Biochemist: Which surface of the target does the binder cover?

Structural biologist: The target is a HicB-like antitoxin domain-containing protein from Gammaproteobacteria. The binder, a 68-residue minibinder, lays its first and third helices over a patch of strands, loops and an adjoining helix. All structures and outcomes here are computed, not measured.

Biochemist: The target's sequence is: MRYPVALHTDDGKSFGVTVPDIPGCFSAGESEDEALDNAREAILGHLELLAEAGEEIPSALPISDHRHNPDLEGAIWGFVEVDVAPFLGKAEKINITVPSLVLRRIDRYVQSHPEEARSRSAFLTEAALERMHKSHPGDLGL

The starting binder is: MSRAERERREALREAALTFYALVRGEIGLEEAEERLREAFSRSPELGPIAFRDAMRELRRVAEERARR

Here is the predicted structure of the unmutated complex.
């Protein structure tokens, strides 16, 4: 999942980072690159806390959804990509019915796009999260 | 991991827990500000910009909770 991050600095020497979709998630650094690297660690630690508490992880919203927030004025925008699969809970085996032609399309897609989805299960999980995000973009799950 | 890195991670963990306590109504803004200030004081390496950003966000979260 790719979270937008907002960097702030007054002097170009000390940077603060906020993660608008993850309230209470912060990092800092003495450069943009350091602040972004630290933001990845901070996001992973925060998602671990949420998973331990049994809370849903926040969906990532587009930067355009955050432009109305005055706290983010003057931000330098970046993105931090994290693998959220470890924080979605334990895998459960389920039985579902899927139209056979659709299932074949999914399998062909997965086979031809391994960088996007590694398996049928990964594809379905990511598609479901994306569908729910598109339907309820403002729902942080907190 | 260095002592400084451990203190940074602990400070950020305390900040996250403070935000969740505030959002859930377990603490008020005054207590949340005190906890956040204390957490950041243990890791001065986070710097003044990160502290300012955290305090601003905390107050906005409290305002949003109060409007509900």
């Amino acid at each position: 999942m790719r979270y937008p991050v907002a960097l702030h600095t007054d002097d170009g020497k000390s940077f603060g980072v906020t993660v608008p979709d993850i309230p209470g998630c912060f990092s800092a650094g003495e450069s943009e690159d350091e602040a972004l690297d630290n933001a990845r660690e901070a996001i992973l630690g925060h998602l671990e806390l949420l998973a331990e508490a049994g809370e849903e992880i926040p969906s990532a919203l587009p930067i355009s959804d955050h432009r109305h927030n005055p706290d983010l004025e003057g931000a330098i925008w970046g993105f931090v990509e994290v693998d959220v699969a470890p924080f979605l809970g334990k895998a459960e085996k389920i039985n579902i019915t899927v139209p056979s032609l659709v299932l074949r399309r999914i399998d062909r897609y997965v086979q031809s796009h391994p960088e996007e989805a590694r398996s049928r299960s990964a594809f379905l999980t990511e598609a479901a999260l994306e569908r729910m995000h598109k339907s309820h973009p403002g729902d942080l799950g907190l | 991991m260095s002592r400084a890195e451990r203190e940074r991670r602990e400070a950020l963990r305390e900040a996250a827990l403070t935000f969740y306590a505030l959002v859930r109504g377990e603490i008020g803004l005054e207590e949340a500000e005190e906890r956040l200030r204390e957490a950041f004081s243990r890791s001065p390496e986070l710097g003044p910009i990160a502290f300012r950003d955290a305090m601003r966000e905390l107050r906005r979260v409290a305002e949003e909770r109060a409007r509900r």

Each trial changes the reference, the best design so far. Is E57R likely to make the binder stickier?

Structural biologist: No, likely less sticky. On helix 3, the binder's Glu57 hydrogen-bonds to the backbone of target Gly24 and rests against Phe26. Arginine bonds to the target's Pro20 backbone instead, while binder Arg60 loses its hydrogen bond to target Asn69. The longer, positive side chain may unsettle its neighbour.

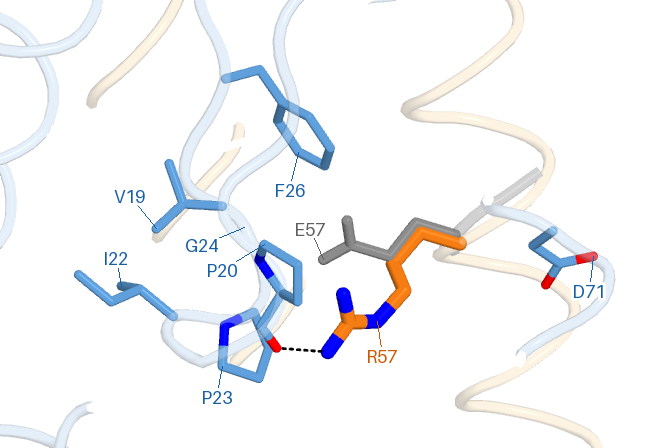
E57R near target Pro20, Gly24 and Phe26, with the old side chain gray, the new one orange and target residues blue. Throughout, dashed lines are the polar contacts of just the one model drawn; the text goes by what most predictions agree on, which may be fewer bonds.

Biochemist: Does A15I leave the target bound more firmly?

Structural biologist: Yes, more firmly in the prediction, so it becomes the reference. The binder's Ala15, on helix 1, only grazes target Gly24. Isoleucine reaches the ring of target Phe26 as binder Leu12 loses that contact, and probably covers this greasy surface better.

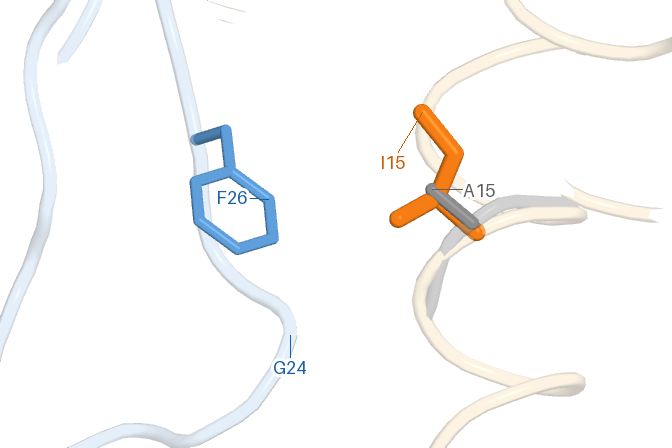
A15I beside target Gly24 and Phe26.

Biochemist: Should L12I go into affinity maturation?

Structural biologist: No, it is predicted to undermine binding badly. The binder's Leu12 only brushes target Phe26 and Ala42. Isoleucine settles against Ala42, but binder Tyr20 loses target Leu49. Branching close to the backbone may fit poorly here.

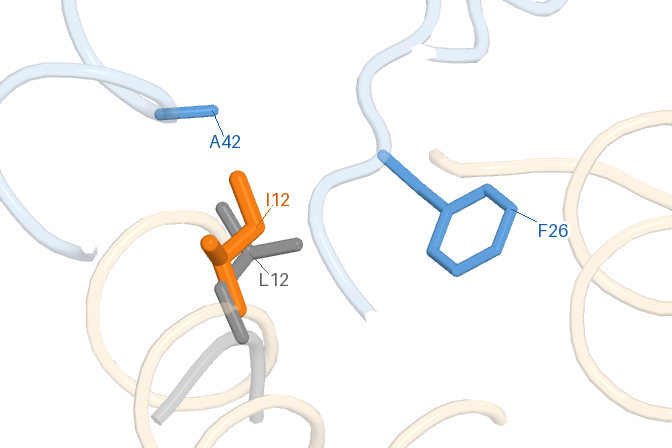
L12I with target Phe26 and Ala42.

Biochemist: Does R52E improve complementarity?

Structural biologist: No, predicted binding worsens. The binder's Arg52, on helix 3, forms a salt bridge with Asp10 in a target loop. Glutamate finds no lasting partner, and binder Ile49 slips off target Thr9 and Ser14. Contacts gained elsewhere apparently cannot compensate.

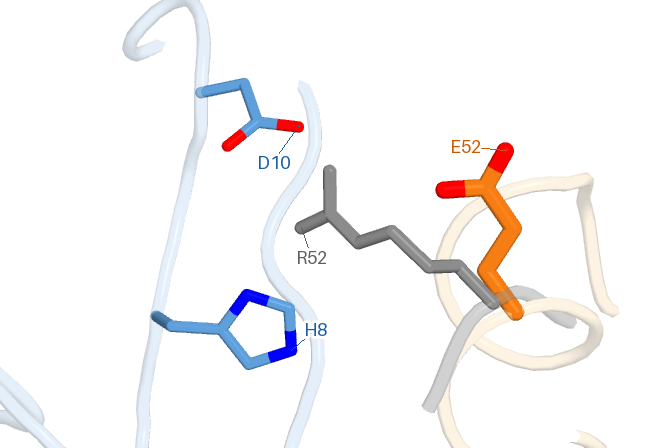
R52E near target His8 and Asp10.

Biochemist: How does I15M affect recognition of the target?

Structural biologist: Recognition is predicted to suffer greatly. Methionine meets target Phe26 just as the binder's Ile15 does, so that contact alone doesn't explain it. Perhaps a flexible chain fits less snugly than a compact, branched one.

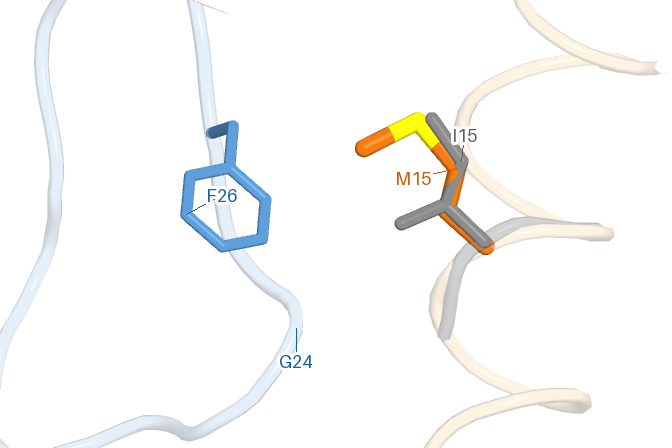
I15M beside target Gly24 and Phe26.

Biochemist: Does A54M bring about stronger binding?

Structural biologist: No, modelled binding weakens sharply. The binder's Ala54, on helix 3, lies against target Phe26. With methionine, the prediction yields no reliable arrangement of the complex, so crowding is only a guess.

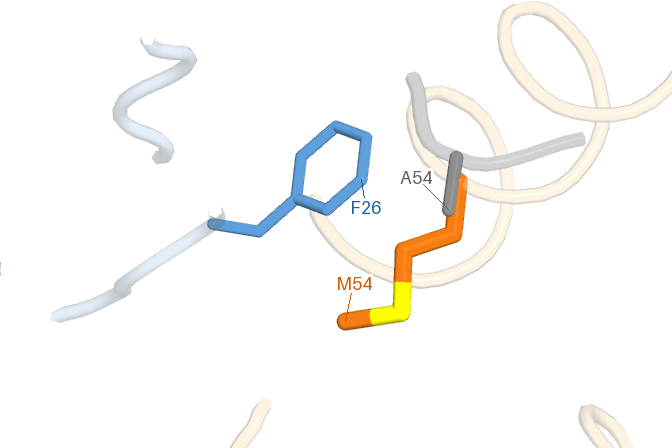
A54M at target Phe26.

Biochemist: Is A54K likely to make it stickier?

Structural biologist: No, likely much less sticky. Lysine keeps alanine's contact with target Phe26 and adds Gly24, but binder Phe19 loses Phe26, and binder Arg13 loses its salt bridge to target Glu52. A long, charged chain seems to force the interface to rearrange.

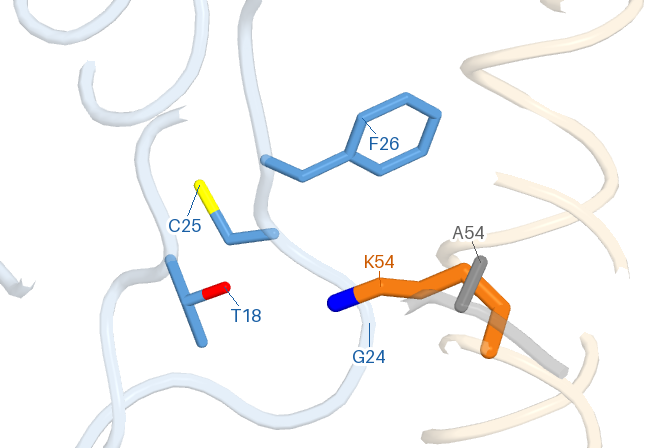
A54K with target Gly24 and Phe26.

Biochemist: Would R52Y hold the target more firmly?

Structural biologist: No, far less firmly, by the prediction. The binder gives up its salt bridge to target Asp10, and tyrosine makes no stable contact in return. An uncharged ring presumably cannot replace arginine's positive tip.

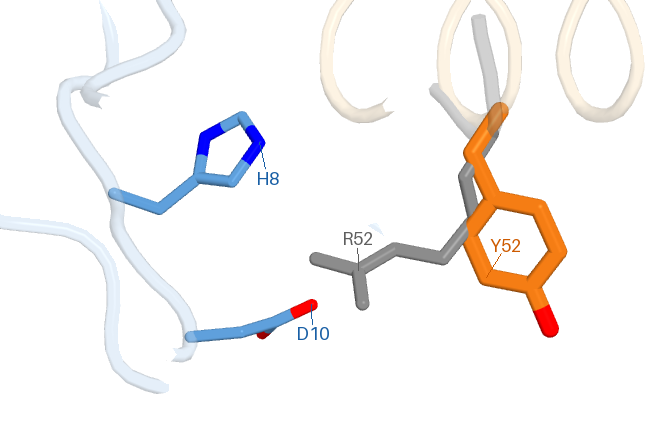
R52Y near target His8 and Asp10.

Biochemist: Should D53Q go into affinity maturation?

Structural biologist: Yes, it is predicted to boost binding and joins A15I in the reference. On helix 3, the binder's Asp53 hydrogen-bonds to target His8 and touches Thr18. Glutamine lies against both and trades that bond for one to the backbone of target Asp71. Extra reach and a neutral amide that can donate hydrogen bonds probably suit this spot.

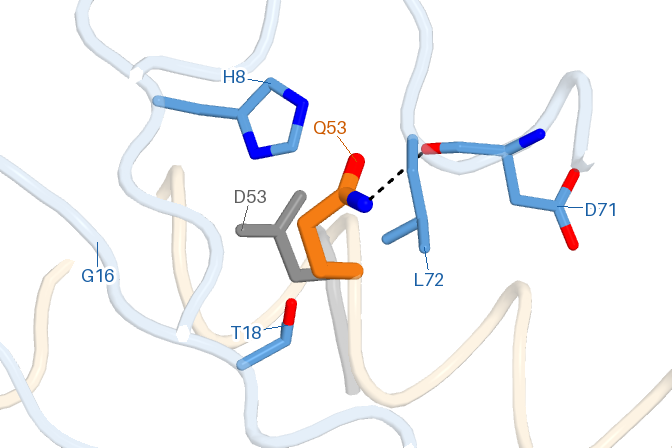
D53Q among target His8, Thr18 and Asp71.

Biochemist: Does R24I improve complementarity?

Structural biologist: No, predicted binding is about unchanged, so Arg24 stays on binder helix 1. Its salt bridge to target Glu55 disappears, and isoleucine finds no regular partner. Binder Tyr20, however, moves from target His46 and Leu50 to Ala53 and Glu55, hydrogen-bonding to the latter, which may offset the loss.

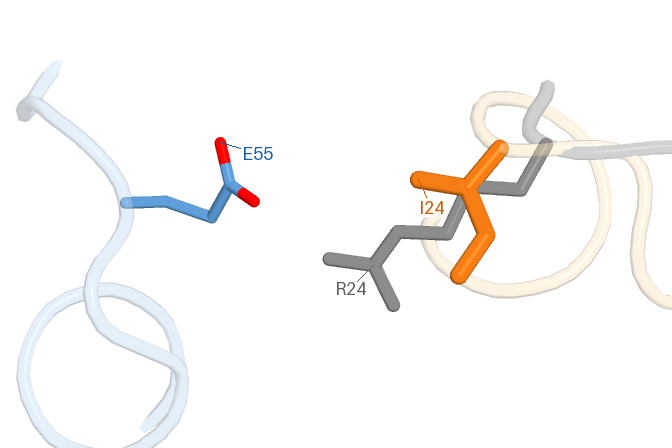
R24I near target Glu55.

Biochemist: What does Q53G do to recognition?

Structural biologist: It suffers severely in the model. The binder's Gln53 engages target His8, Thr18 and Asp71, whereas glycine only skims Phe26. Removing the side chain probably leaves a gap, and glycine also tends to destabilise helices.

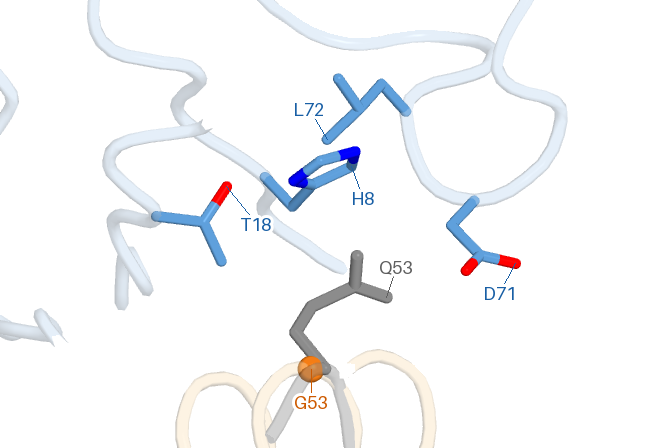
Q53G with target His8, Thr18 and Asp71.

Biochemist: Does I49L give stronger binding?

Structural biologist: No, predicted binding is much weaker. The binder's Ile49, on helix 3, nestles against target His8, Thr9, Ser14 and Gly16. Leucine keeps all but Ser14, and binder Gln53 switches its hydrogen bond from the target's Asp71 backbone to His8. These side chains are equal in size, so shape seems to matter.

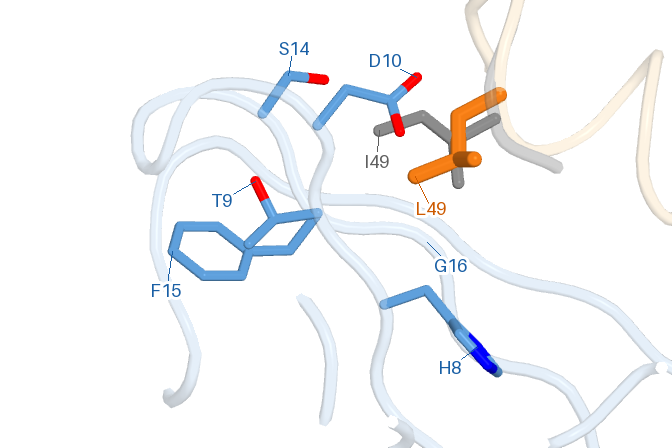
I49L against target His8, Thr9, Ser14 and Gly16.

Biochemist: Is R52H likely to make the binder stickier?

Structural biologist: No, likely far less sticky. Histidine, shorter and mostly neutral, drops the salt bridge to target Asp10, and binder Gln53 loses its bond to target Asp71. Glutamate, tyrosine and histidine all forfeit the bridge, suggesting it matters, though that doesn't explain why glutamate costs least.

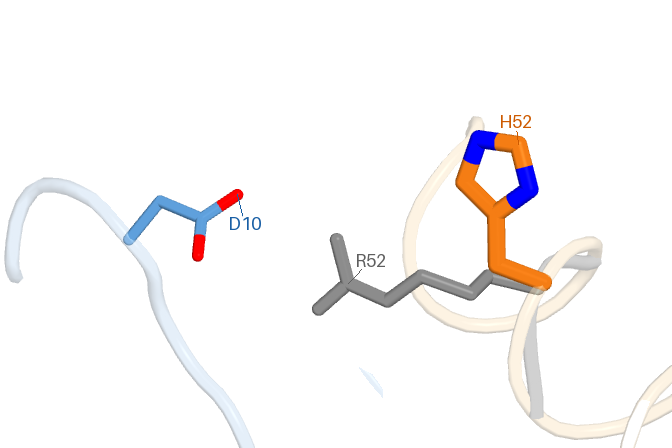
R52H near target Asp10.

Biochemist: Does A54V leave the target more firmly bound?

Structural biologist: No, the model has it much less firmly bound. Valine still touches target Phe26, but binder Phe19 and Glu57 lose that ring while binder Leu12, Phe40 and Leu46 gain it. Together with methionine and lysine, this suggests there is little room beyond alanine's methyl group.

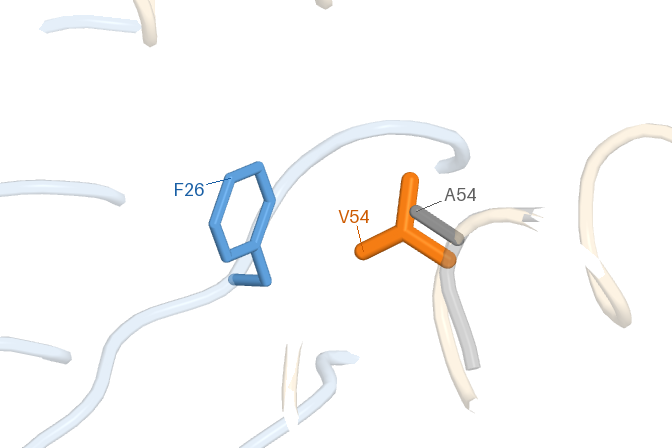
A54V at target Phe26.

Biochemist: Should Y20L go into affinity maturation?

Structural biologist: Yes, it should boost binding according to the prediction, and it enters the reference. On helix 1, the binder's Tyr20 hydrogen-bonds to target His46 and touches Leu50. Leucine gives those up and leans on target Glu55. Meanwhile, binder Ala16 gains target Leu49, and binder Arg24 bonds to the backbone of target Ala53. The smaller side chain may let the helix seat better.

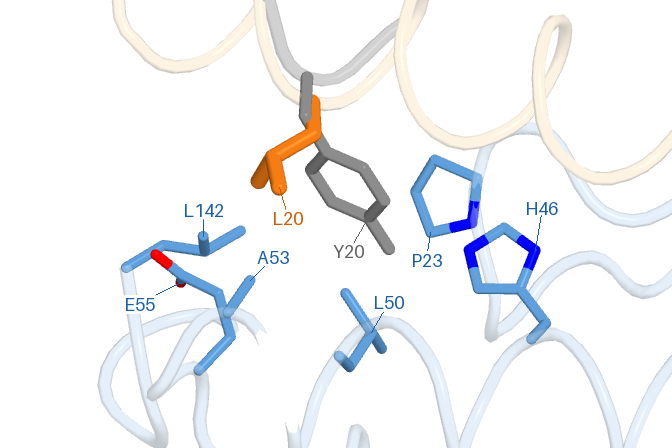
Y20L among target His46, Leu50, Ala53 and Glu55.

Biochemist: Does I15F improve complementarity?

Structural biologist: No, computed binding worsens greatly. The binder's Ile15 now touches both target Gly24 and Phe26, while phenylalanine keeps only Phe26. Binder Ala16 also loses target Leu49, and binder Ile49 loses target Phe15. As with methionine, hydrophobicity seems insufficient without the right shape.

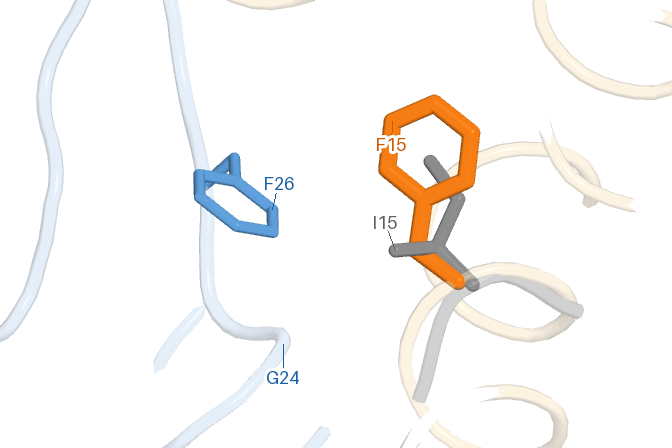
I15F beside target Gly24 and Phe26.

Biochemist: How does R9I affect recognition?

Structural biologist: It looks essentially the same in the prediction, so the reference stands. The binder's Arg9, early in helix 1, pairs with target Glu41, while isoleucine makes no persistent contact. That salt bridge apparently adds little.

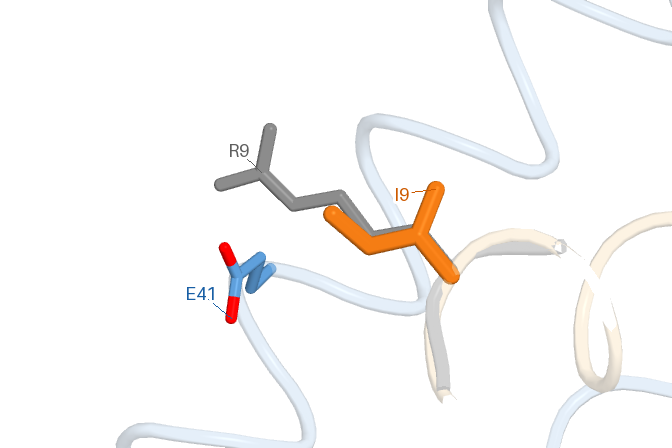
R9I near target Glu41.

Biochemist: Does R60L bring about stronger binding?

Structural biologist: No, predicted binding weakens. On helix 3, the binder's Arg60 forms a salt bridge with target Asp71. Leucine hardly reaches it, and binder Gln53 loses its bond to the same residue's backbone. The two interactions may support each other.

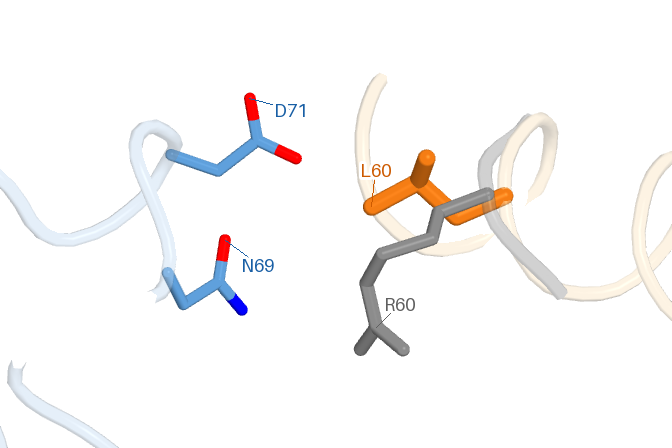
R60L near target Asn69 and Asp71.

Biochemist: Which design comes out best overall?

Structural biologist: The one carrying A15I+Y20L+D53Q. It is predicted to bind far better than the start, with a confidently modelled interface.

Its sequence is: MSRAERERREALREIALTFLALVRGEIGLEEAEERLREAFSRSPELGPIAFRQAMRELRRVAEERARR

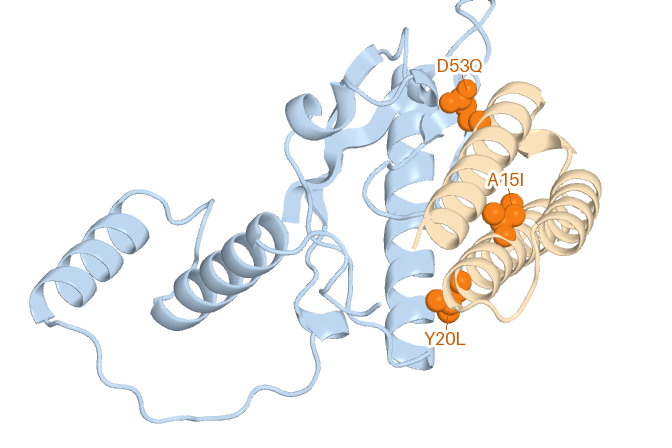
The final complex, with the target pale blue, the binder pale orange and side chains that differ from the start as orange spheres.

Biochemist: So what does this target want from a binder?

Structural biologist: The predictions favor a close fit around target Phe26, using the binder's branched Ile15, aromatic Phe19 and tiny Ala54, with Glu57 bonding to the target's Gly24 backbone. On binder helix 1, they prefer leucine to isoleucine at 12 and to tyrosine at 20.

On binder helix 3, they favor isoleucine at 49 against the target's strands and glutamine at 53, reaching the target's Asp71 backbone. Arginines at 52 and 60 complement target Asp10 and Asp71, whereas the salt bridges from binder Arg9 and Arg24 each look dispensable where tested.

They disfavor enlarging binder position 54, methionine or phenylalanine at 15, glycine at 53, reversing the charge at 57 and removing the positive charge at 52 or 60. Even exchanging leucine and isoleucine at 12 or 49 carries a large predicted cost.